# Side-chain replacements in a minibinder against a helicase domain protein

The target is the helicase superfamily 3 single-stranded DNA/RNA virus domain-containing protein from Alphaproteobacteria.

Target sequence: MSQQLIFNFPFKRTYLSQDFYISKNNFNAFKLIESWPQWPSRFINIFGPKGCGKTHLANIISSKIRSIIISPKKVDENIINKFKTKECLIIDDFDNDIEENLLYSIINLAVQDNKYLIISSPISLKKFKINLKDLNSRFTSFIEVGIDLPTDDLIKVILTKNFSDKQITISKKNIDYILNNIDRSYEKINLFSNLIDNLSLEKAKPINLKLIKDVLKELK

Starting binder: MTRDELLAALDEVFEEMLEEYRRNPNSPDVDRSFDLFDRGLLLAVDLYFATYGDDDDGEAASPEEVAELAQAFAVALAFRDYIERGAR

Computed backbone of the complex, before any changes:
């Protein structure tokens, strides 16, 4: 590899693990979140299959904006009182499982009080069958961004970069075992990496198949 | 691929990254740029295995080999920063 090419490259290098999670499958979502407070709307729909990183993005938003994160099952009329000290409501993992008049009332309160409302869901809000016409109209005004699951190649890169940073060795055979046995989910990959790092450091033991199997079993 | 072949392939991808930056310093072609980014990262993964060997023994690499591997990942990540900043 040419030293001149590498050293002449004109931008700052970073080794943050967050940088490996940003890829084509989630780039538009991270771009949108990083542009806050310059959002064209206070109402955002983040959609994608389970494990694609929606909850991770919700936590990033919560670190920027004083927020309540709530599951649809816990949404009731008491949410109005909880808004007093918060600027943002994040409804995590909505699957058309909130009573429509209640959800419409929550949206209207957010509009009235100039609050942010973020809804994550498995599919675009526009694709749910909504009976209340006024709610359906509100859904069409959300800024939406879709996220895909990480590919096997991206998972391999994330794992290998993490091991490389710590100068930890692992065989191709063992990387392939991880790929075949880990849920395709950013959350599970991050948990796996943290557990393997901690156990490797505590025991001063090389990463072998037994350790990998033990960590994967602890994850599920 | 041998380690030397992987380093040569990385140099080719990094030259394409630099050409893309020079041609469009503020307006990256997002699809092409992520394709280059993905190619660079996958070659860096292959370089990792070429650097540390293909067994579980935890072979120690030379400081120069570790630095080359770190640089491969660093260049690819710097190019991702170009994509992210230029598309803002």
């Amino acid at each position: 590899m040419s030293q001149q090419l590498i050293f002449n490259f004109p931008f700052k290098r970073t080794y943050l693990s967050q940088d490996f999670y940003i890829s084509k499958n989630n780039f538009n979502a991270f771009k949108l979140i990083e542009s806050w407070p310059q959002w064209p709307s206070r109402f955002i729909n983040i959609f994608g299959p389970k494990g694609c990183g929606k909850t991770h993005l919700a936590n990033i938003i919560s670190s920027k904006i004083r927020s309540i994160i709530i599951s649809p099952k816990k949404v009731d009329e008491n949410i109005i009182n909880k808004f007093k000290t918060k600027e943002c409501l994040i409804i995590d993992d909505f699957d058309n499982d909130i009573e429509e008049n209640l959800l419409y009332s929550i949206i209207n309160l957010a509009v009235q009080d100039n609050k942010y409302l973020i809804i994550s869901s498995p599919i675009s809000l526009k694709k749910f069958k909504i009976n209340l016409k006024d709610l359906n109209s509100r859904f069409t005004s959300f800024i939406e961004v879709g996220i895909d699951l990480p590919t096997d190649d991206l998972i391999k890169v994330i794992l290998t970069k993490n091991f490389s940073d710590k100068q930890i060795t692992i065989s191709k055979k063992n990387i392939d075992y991880i790929l075949n046995n880990i849920d395709r989910s950013y959350e599970k990959i991050n948990l796996f990496s943290n557990l393997i790092d901690n156990l490797s450091l505590e025991k001063a033991k090389p990463i072998n198949l037994k350790l990998i199997k033990d960590v994967l079993k602890e994850l599920k | 691929m041998t380690r030397d072949e992987l380093l040569a392939a990385l140099d080719e991808v990094f030259e394409e990254m630099l050409e893309e930056y020079r041609r469009n310093p503020n307006s990256p072609d997002v699809d092409r740029s992520f394709d280059l980014f993905d190619r660079g990262l996958l070659l860096a993964v292959d370089l990792y295995f070429a650097t540390y060997g293909d067994d579980d023994d935890g072979e120690a690499a030379s400081p120069e080999e570790v630095a080359e591997l770190a640089q491969a990942f660093a260049v690819a990540l710097a190019f991702r920063d170009y994509i992210e900043r230029g598309a803002r």

All structures and changes in binding here are computer predictions, not laboratory measurements.

## Phenylalanine in place of Leu10, serine in place of Phe73

This candidate scores below the starting design, which remains the baseline. Binder position 10, in helix 1, has no consistent target contact with either side chain. In helix 3, Phe73 rests against target Lys161 and Ser164, whereas the small, polar serine meets target Phe7 in a different binding arrangement.

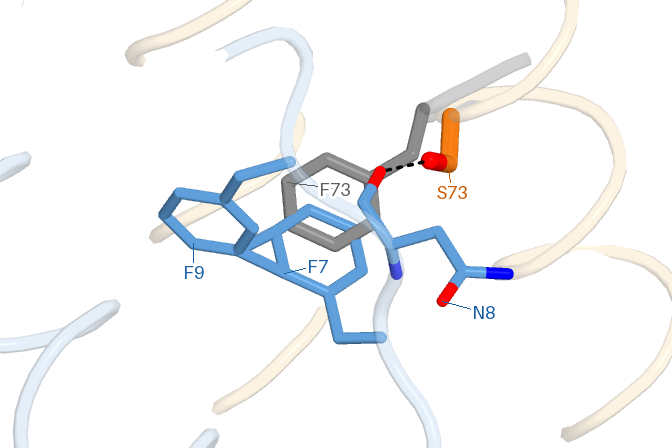
Serine (orange) in place of Phe73 (gray), with target Phe7, Asn8 and Phe9 in blue and the old binder overlaid on the new pose. Throughout, dashed lines are the polar contacts of just the one model drawn; the description keeps to bonds found in a majority of the models.

## Leucine in place of Phe73, glutamate in place of Val75

Predicted binding is far weaker, and the binder cannot be placed reliably. Val75 in helix 3 normally covers target Ile6 and Phe9, where a carboxylate is probably costly to bury. Losing the Phe73 ring may also contribute.

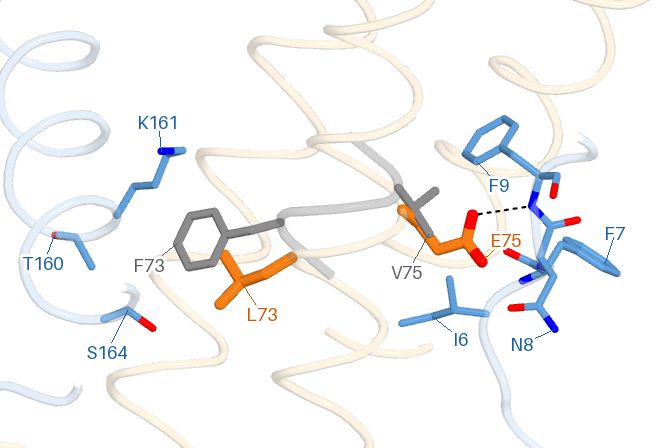
Leucine in place of Phe73 and glutamate in place of Val75, with target Ile6, Phe9, Lys161 and Ser164.

## Glycine in place of Ala78

Glycine scores above the baseline and is carried forward. The alanine in helix 3 contacts target Phe9 and Phe11; glycine only grazes Phe11 and Lys12. Elsewhere, binder Asp54 gains a hydrogen bond to the target's Lys172 backbone, and binder Leu77 reaches target Lys161. Removing the methyl group may let the binder settle differently.

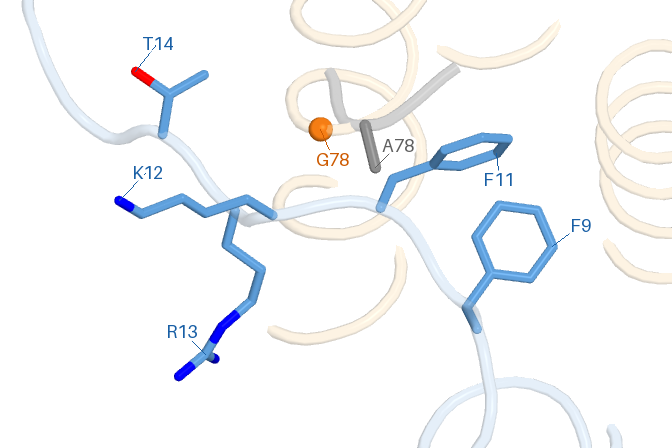
Glycine in place of Ala78, with target Phe9, Phe11 and Lys12.

## Threonine in place of Tyr52, asparagine in place of Asp54

The candidate is predicted to bind more weakly than the new baseline. Tyr52 in helix 2 leans on target Gln167, while the shorter threonine just brushes Thr169. In the following binder loop, asparagine loses the hydrogen bond to target Lys172. Either loss could loosen this edge.

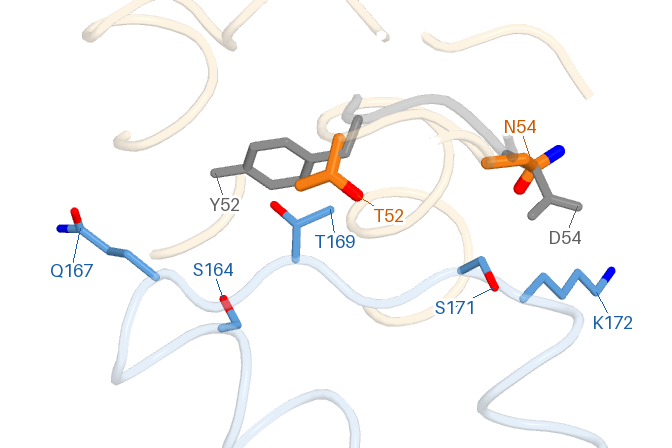
Threonine in place of Tyr52 and asparagine in place of Asp54, with target Gln167, Thr169 and Lys172.

## Tryptophan in place of Glu15, lysine in place of Leu41

This pair scores far below the baseline and yields no dependable complex. Glu15 in helix 1 only skims target Leu5, but Leu41 in helix 2 sits against target Val157. A charge facing that valine is a plausible problem, though the bulky tryptophan could share the blame.

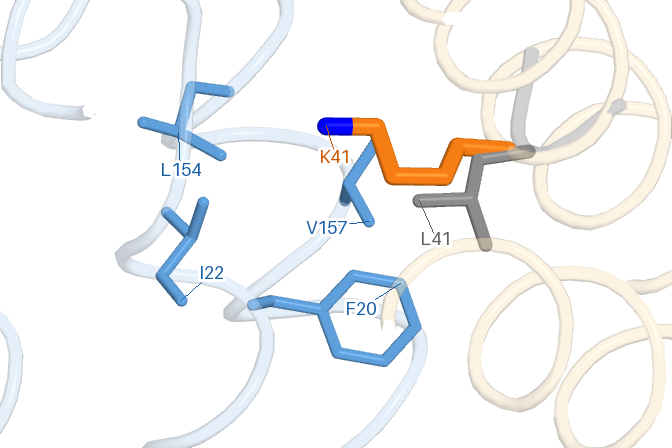
Lysine in place of Leu41, with target Phe20, Ile22, Leu154 and Val157.

## Threonine in place of Arg80

With this single replacement, predicted binding is far weaker. Arg80 in helix 3 hydrogen-bonds to the backbone of target Asp19 and Ile22. Threonine is probably too short to do so, and the binder's placement becomes uncertain, suggesting that this baseline depends on that polar attachment.

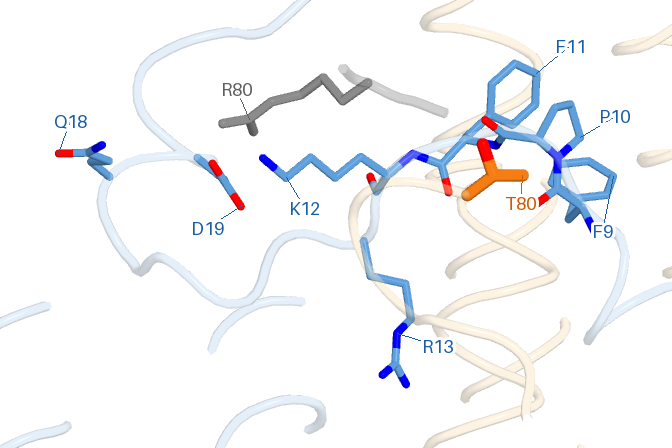
Threonine in place of Arg80, overlaid on the earlier pose, with target Arg13, Gln18 and Asp19.

## Leucine in place of Gln71, glutamate in place of Phe73

These helix 3 replacements score far below the baseline. Gln71 has only a glancing contact with target Ile6, whereas Phe73 spans target Thr160, Lys161 and Ser164. Glutamate might seem a good partner for the lysine, but it lacks the ring's broad nonpolar face, and no convincing complex emerges.

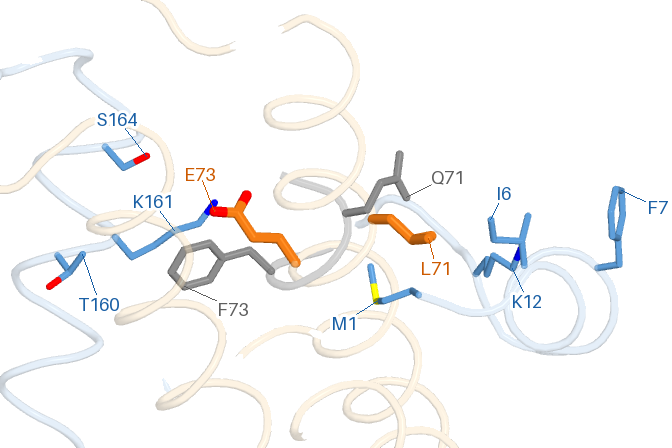
Leucine in place of Gln71 and glutamate in place of Phe73, with target Ile6, Thr160, Lys161 and Ser164.

## Glutamate in place of Gln71, leucine in place of Phe73

Binding is again predicted to be much weaker, with no reliable arrangement. Leucine keeps binder position 73 hydrophobic, so its shape may matter too, although the new charge near target Ile6 confounds that reading.

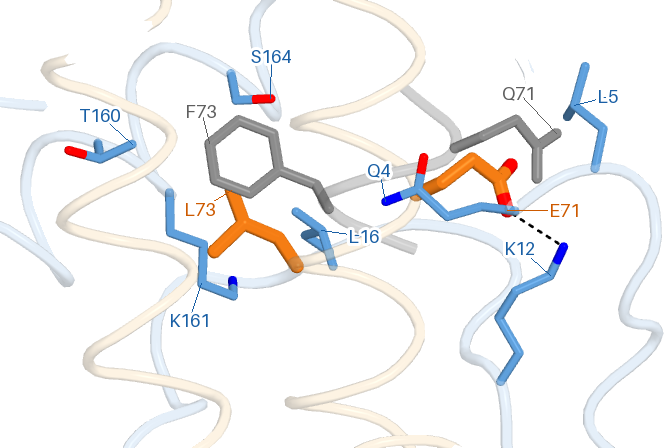
Glutamate in place of Gln71 and leucine in place of Phe73, with target Leu5, Thr160, Lys161 and Ser164.

## Phenylalanine in place of Tyr48, arginine in place of Leu77

The result scores far below the baseline. Phe48 in helix 2 retains the ring contacts with target Thr160, Phe163, Ser164 and Ile170, but without the hydroxyl it loses the hydrogen bonds to the Ile168 and Ile170 backbone. In helix 3, Arg77 trades contact with target Lys161 for a salt bridge to Asp19, apparently too little compensation.

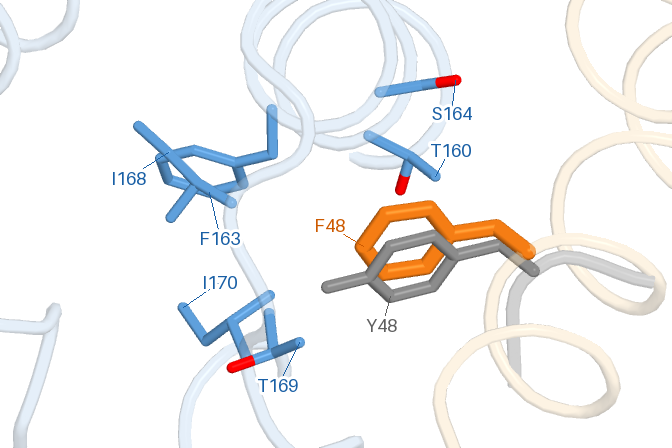
Phenylalanine in place of Tyr48, with target Phe163, Ile168 and Ile170.

## Tyrosine in place of Phe49, asparagine in place of Glu68

Weaker binding is predicted for this candidate. Tyr49 in helix 2 keeps target Lys172 and Ile175 but loses Thr160, perhaps because the hydroxyl shifts the ring. Glu68 in helix 3 scarcely reaches target Met1, while asparagine bonds to the Leu5 backbone. An added hydrogen bond does not guarantee a net gain.

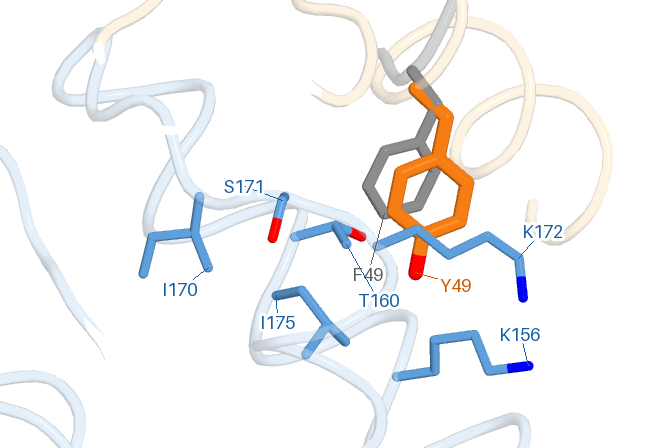
Tyrosine in place of Phe49, with target Thr160, Lys172 and Ile175.

## Tyrosine in place of Phe34, valine in place of Leu77

Together these score far below the baseline, leaving the binding arrangement unresolved. Phe34 in helix 2 fits against target Ser23, Lys24 and Phe27, where a hydroxyl may be hard to accommodate. Valine, shorter and less suited to helices than leucine, may also fall short of target Lys161.

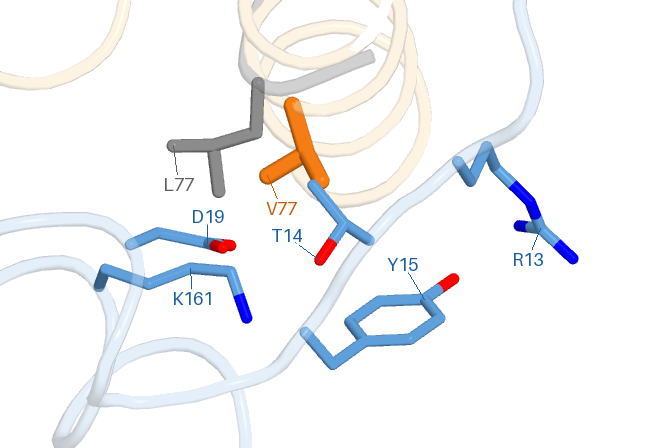
Valine in place of Leu77, overlaid on the earlier pose, with target Tyr15, Asp19 and Lys161.

## Tyrosine in place of Leu42, alanine in place of Asp54

This candidate is expected to bind more weakly. Tyr42 in helix 2 keeps contact with target Asp153 and adds Val157. However, Ala54 loses the hydrogen bond to target Lys172, and binder Asp11 loses its bond to target Met1. Those losses may outweigh the extra packing.

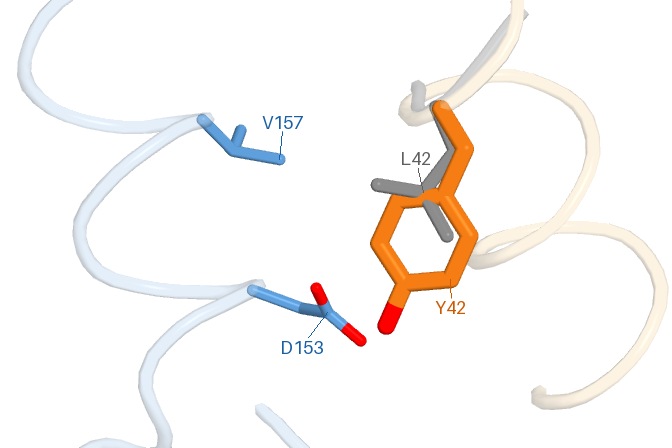
Tyrosine in place of Leu42, with target Asp153 and Val157.

## Tyrosine in place of both Leu69 and Phe79

The two helix 3 tyrosines score below the baseline. Position 69 meets target Ser164 either way, while position 79 goes from close contact with target Phe11 to grazing Phe9 and Phe11. Binder Tyr48 and Phe49 also lose contacts, suggesting that the added bulk disturbs the wider fit.

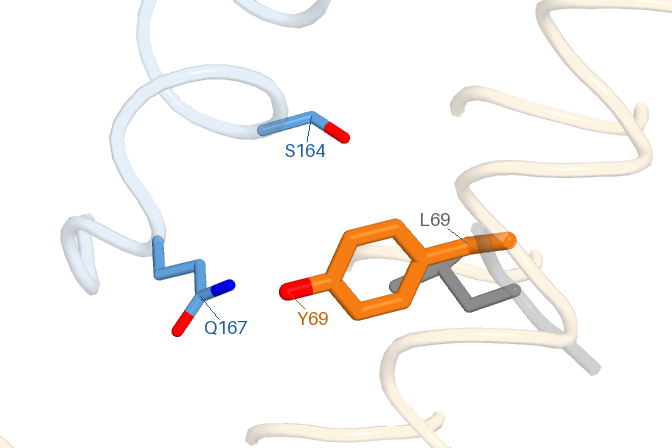
Tyrosine in place of Leu69, with target Ser164 and Gln167.

## Serine in place of Ala87

Serine scores about level with the baseline and is not kept. At the end of helix 3, it retains alanine's contacts with target Phe27 and Lys31 but loses Phe30. This position seems to tolerate either small side chain.

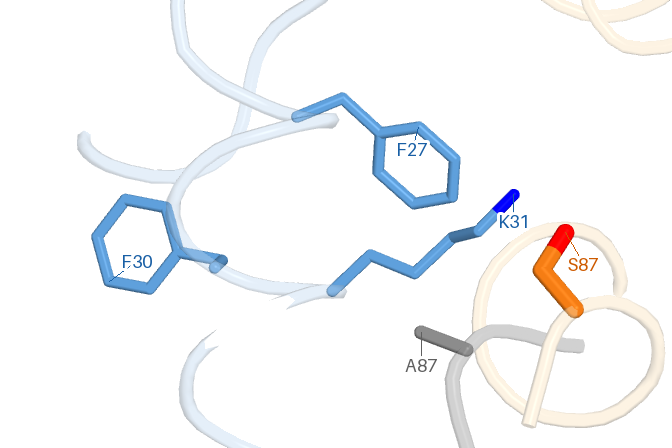
Serine in place of Ala87, with target Phe27, Phe30 and Lys31.

## Arginine in place of both Leu18 and Phe37

This candidate is predicted to bind more tightly and becomes the baseline. In helix 1, position 18 exchanges target Phe9 and Pro10 for Phe7. In helix 2, Phe37 has no lasting target contact, but arginine hydrogen-bonds to the target's Ile22 backbone, and binder Asp35 gains a salt bridge to target Lys24. These polar links plausibly help, although neither arginine is tested alone.

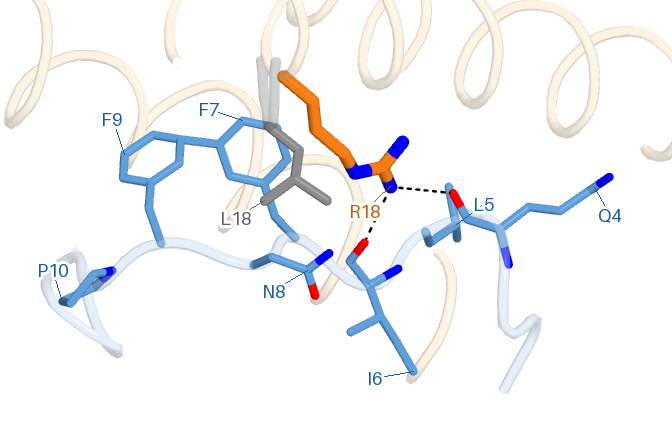
Arginine in place of Leu18, with target Phe7, Phe9 and Pro10.

## Isoleucine in place of Arg18, glutamate in place of Val75

The pair scores far below the new baseline, without a trustworthy complex. Both outgoing residues contact target Phe7. Glutamate at binder position 75 again accompanies a large drop, consistent with charge being unwelcome against this nonpolar stretch, though its effect is not isolated.

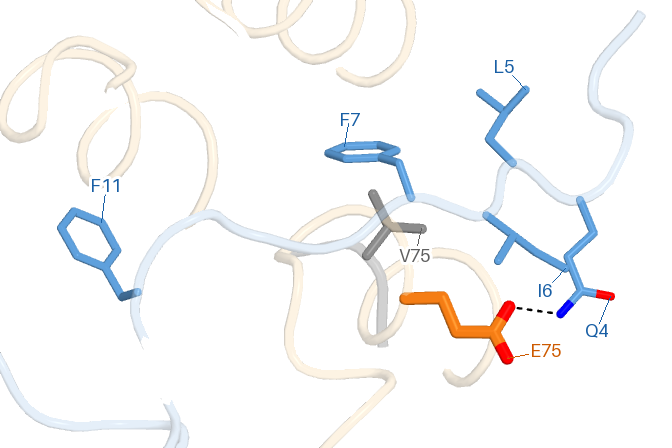
Glutamate in place of Val75, with target Ile6, Phe7 and Phe11.

## Phenylalanine in place of Arg18, threonine in place of Arg80

Tighter binding is predicted, and both replacements are kept. Phe18 returns to target Phe9 and Pro10, good partners for an aromatic ring. Thr80 loses the hydrogen bond to target Asp19 and only brushes Tyr15 and Ile22, while binder Asp11 and Ala74 gain bonds to the backbone of target Ser2 and Arg13, respectively.

Threonine alone is very costly in the earlier baseline. Here, binder Arg37 already holds the target's Ile22 backbone and may make Arg80 dispensable, or Phe18 may offset the loss.

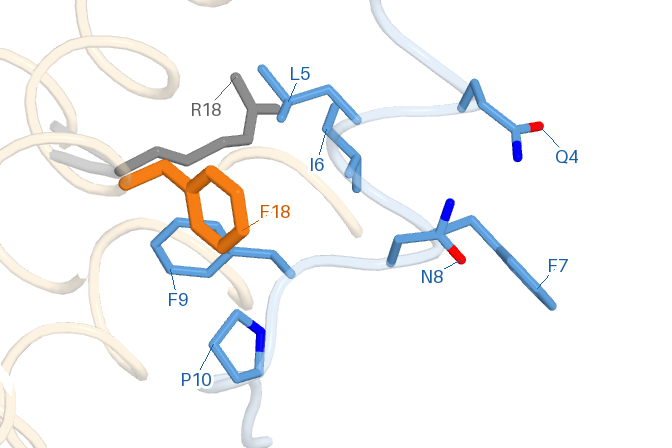
Phenylalanine in place of Arg18, with target Phe7, Phe9 and Pro10.

## Leucine in place of Phe73, threonine in place of Leu77

This candidate scores far below the baseline and cannot be positioned with confidence. Binder Phe73 covers target Thr160 and Lys161, while binder Leu77 lies among target Tyr15, Tyr21 and Lys161. Shrinking both probably removes too much nonpolar surface from helix 3.

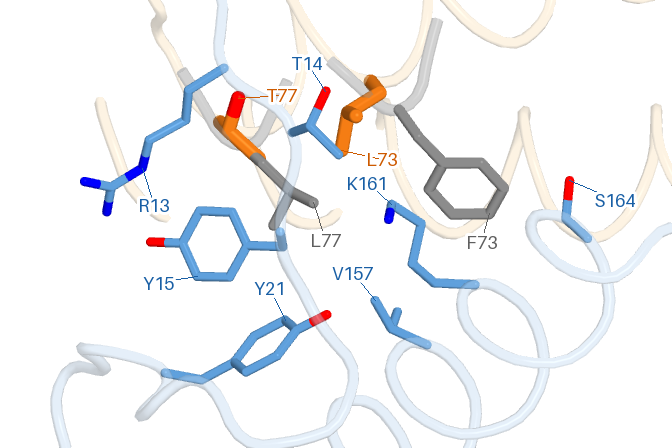
Leucine in place of Phe73 and threonine in place of Leu77, overlaid on the earlier pose, with target Tyr15, Tyr21 and Lys161.

## What the predictions favor

The best design scores far above the start. It carries phenylalanine in place of Leu18, arginine in place of Phe37, glycine in place of Ala78 and threonine in place of Arg80.

Final binder: MTRDELLAALDEVFEEMFEEYRRNPNSPDVDRSFDLRDRGLLLAVDLYFATYGDDDDGEAASPEEVAELAQAFAVALGFTDYIERGAR

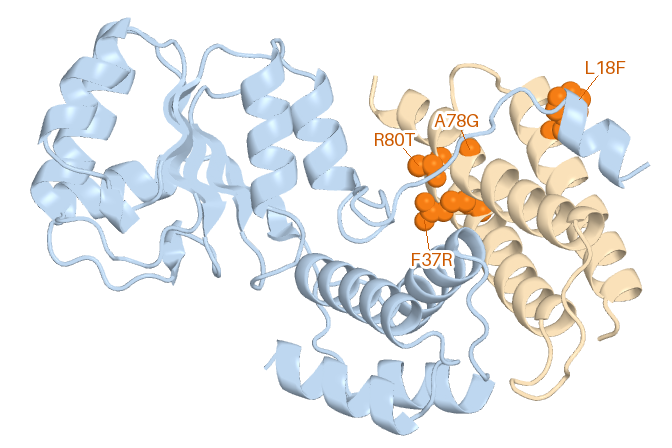
The final complex, with the target pale blue, the binder pale orange and side chains that differ from the start as orange spheres.

The predictions favor nonpolar coverage of the target's Phe9 to Phe11 loop, supplied by binder Phe18, Val75 and Phe79, with glycine preferred over alanine at 78. They also favor keeping binder Leu41, Phe49, Phe73 and Leu77 against the target's helical surface from Val157 to Ile175, and binder Phe34 against target Phe27. Most of this evidence comes from paired replacements, so individual roles are inferred.

Exposed target backbone appears to want hydrogen-bonding partners: tyrosine at binder position 48 for target Ile168 and Ile170, and an arginine near target Ile22, from binder position 37 or 80. The predictions argue against charge at binder positions 41 and 75, losing the ring at 73, shortening Leu77, and removing Arg80 without compensating contacts.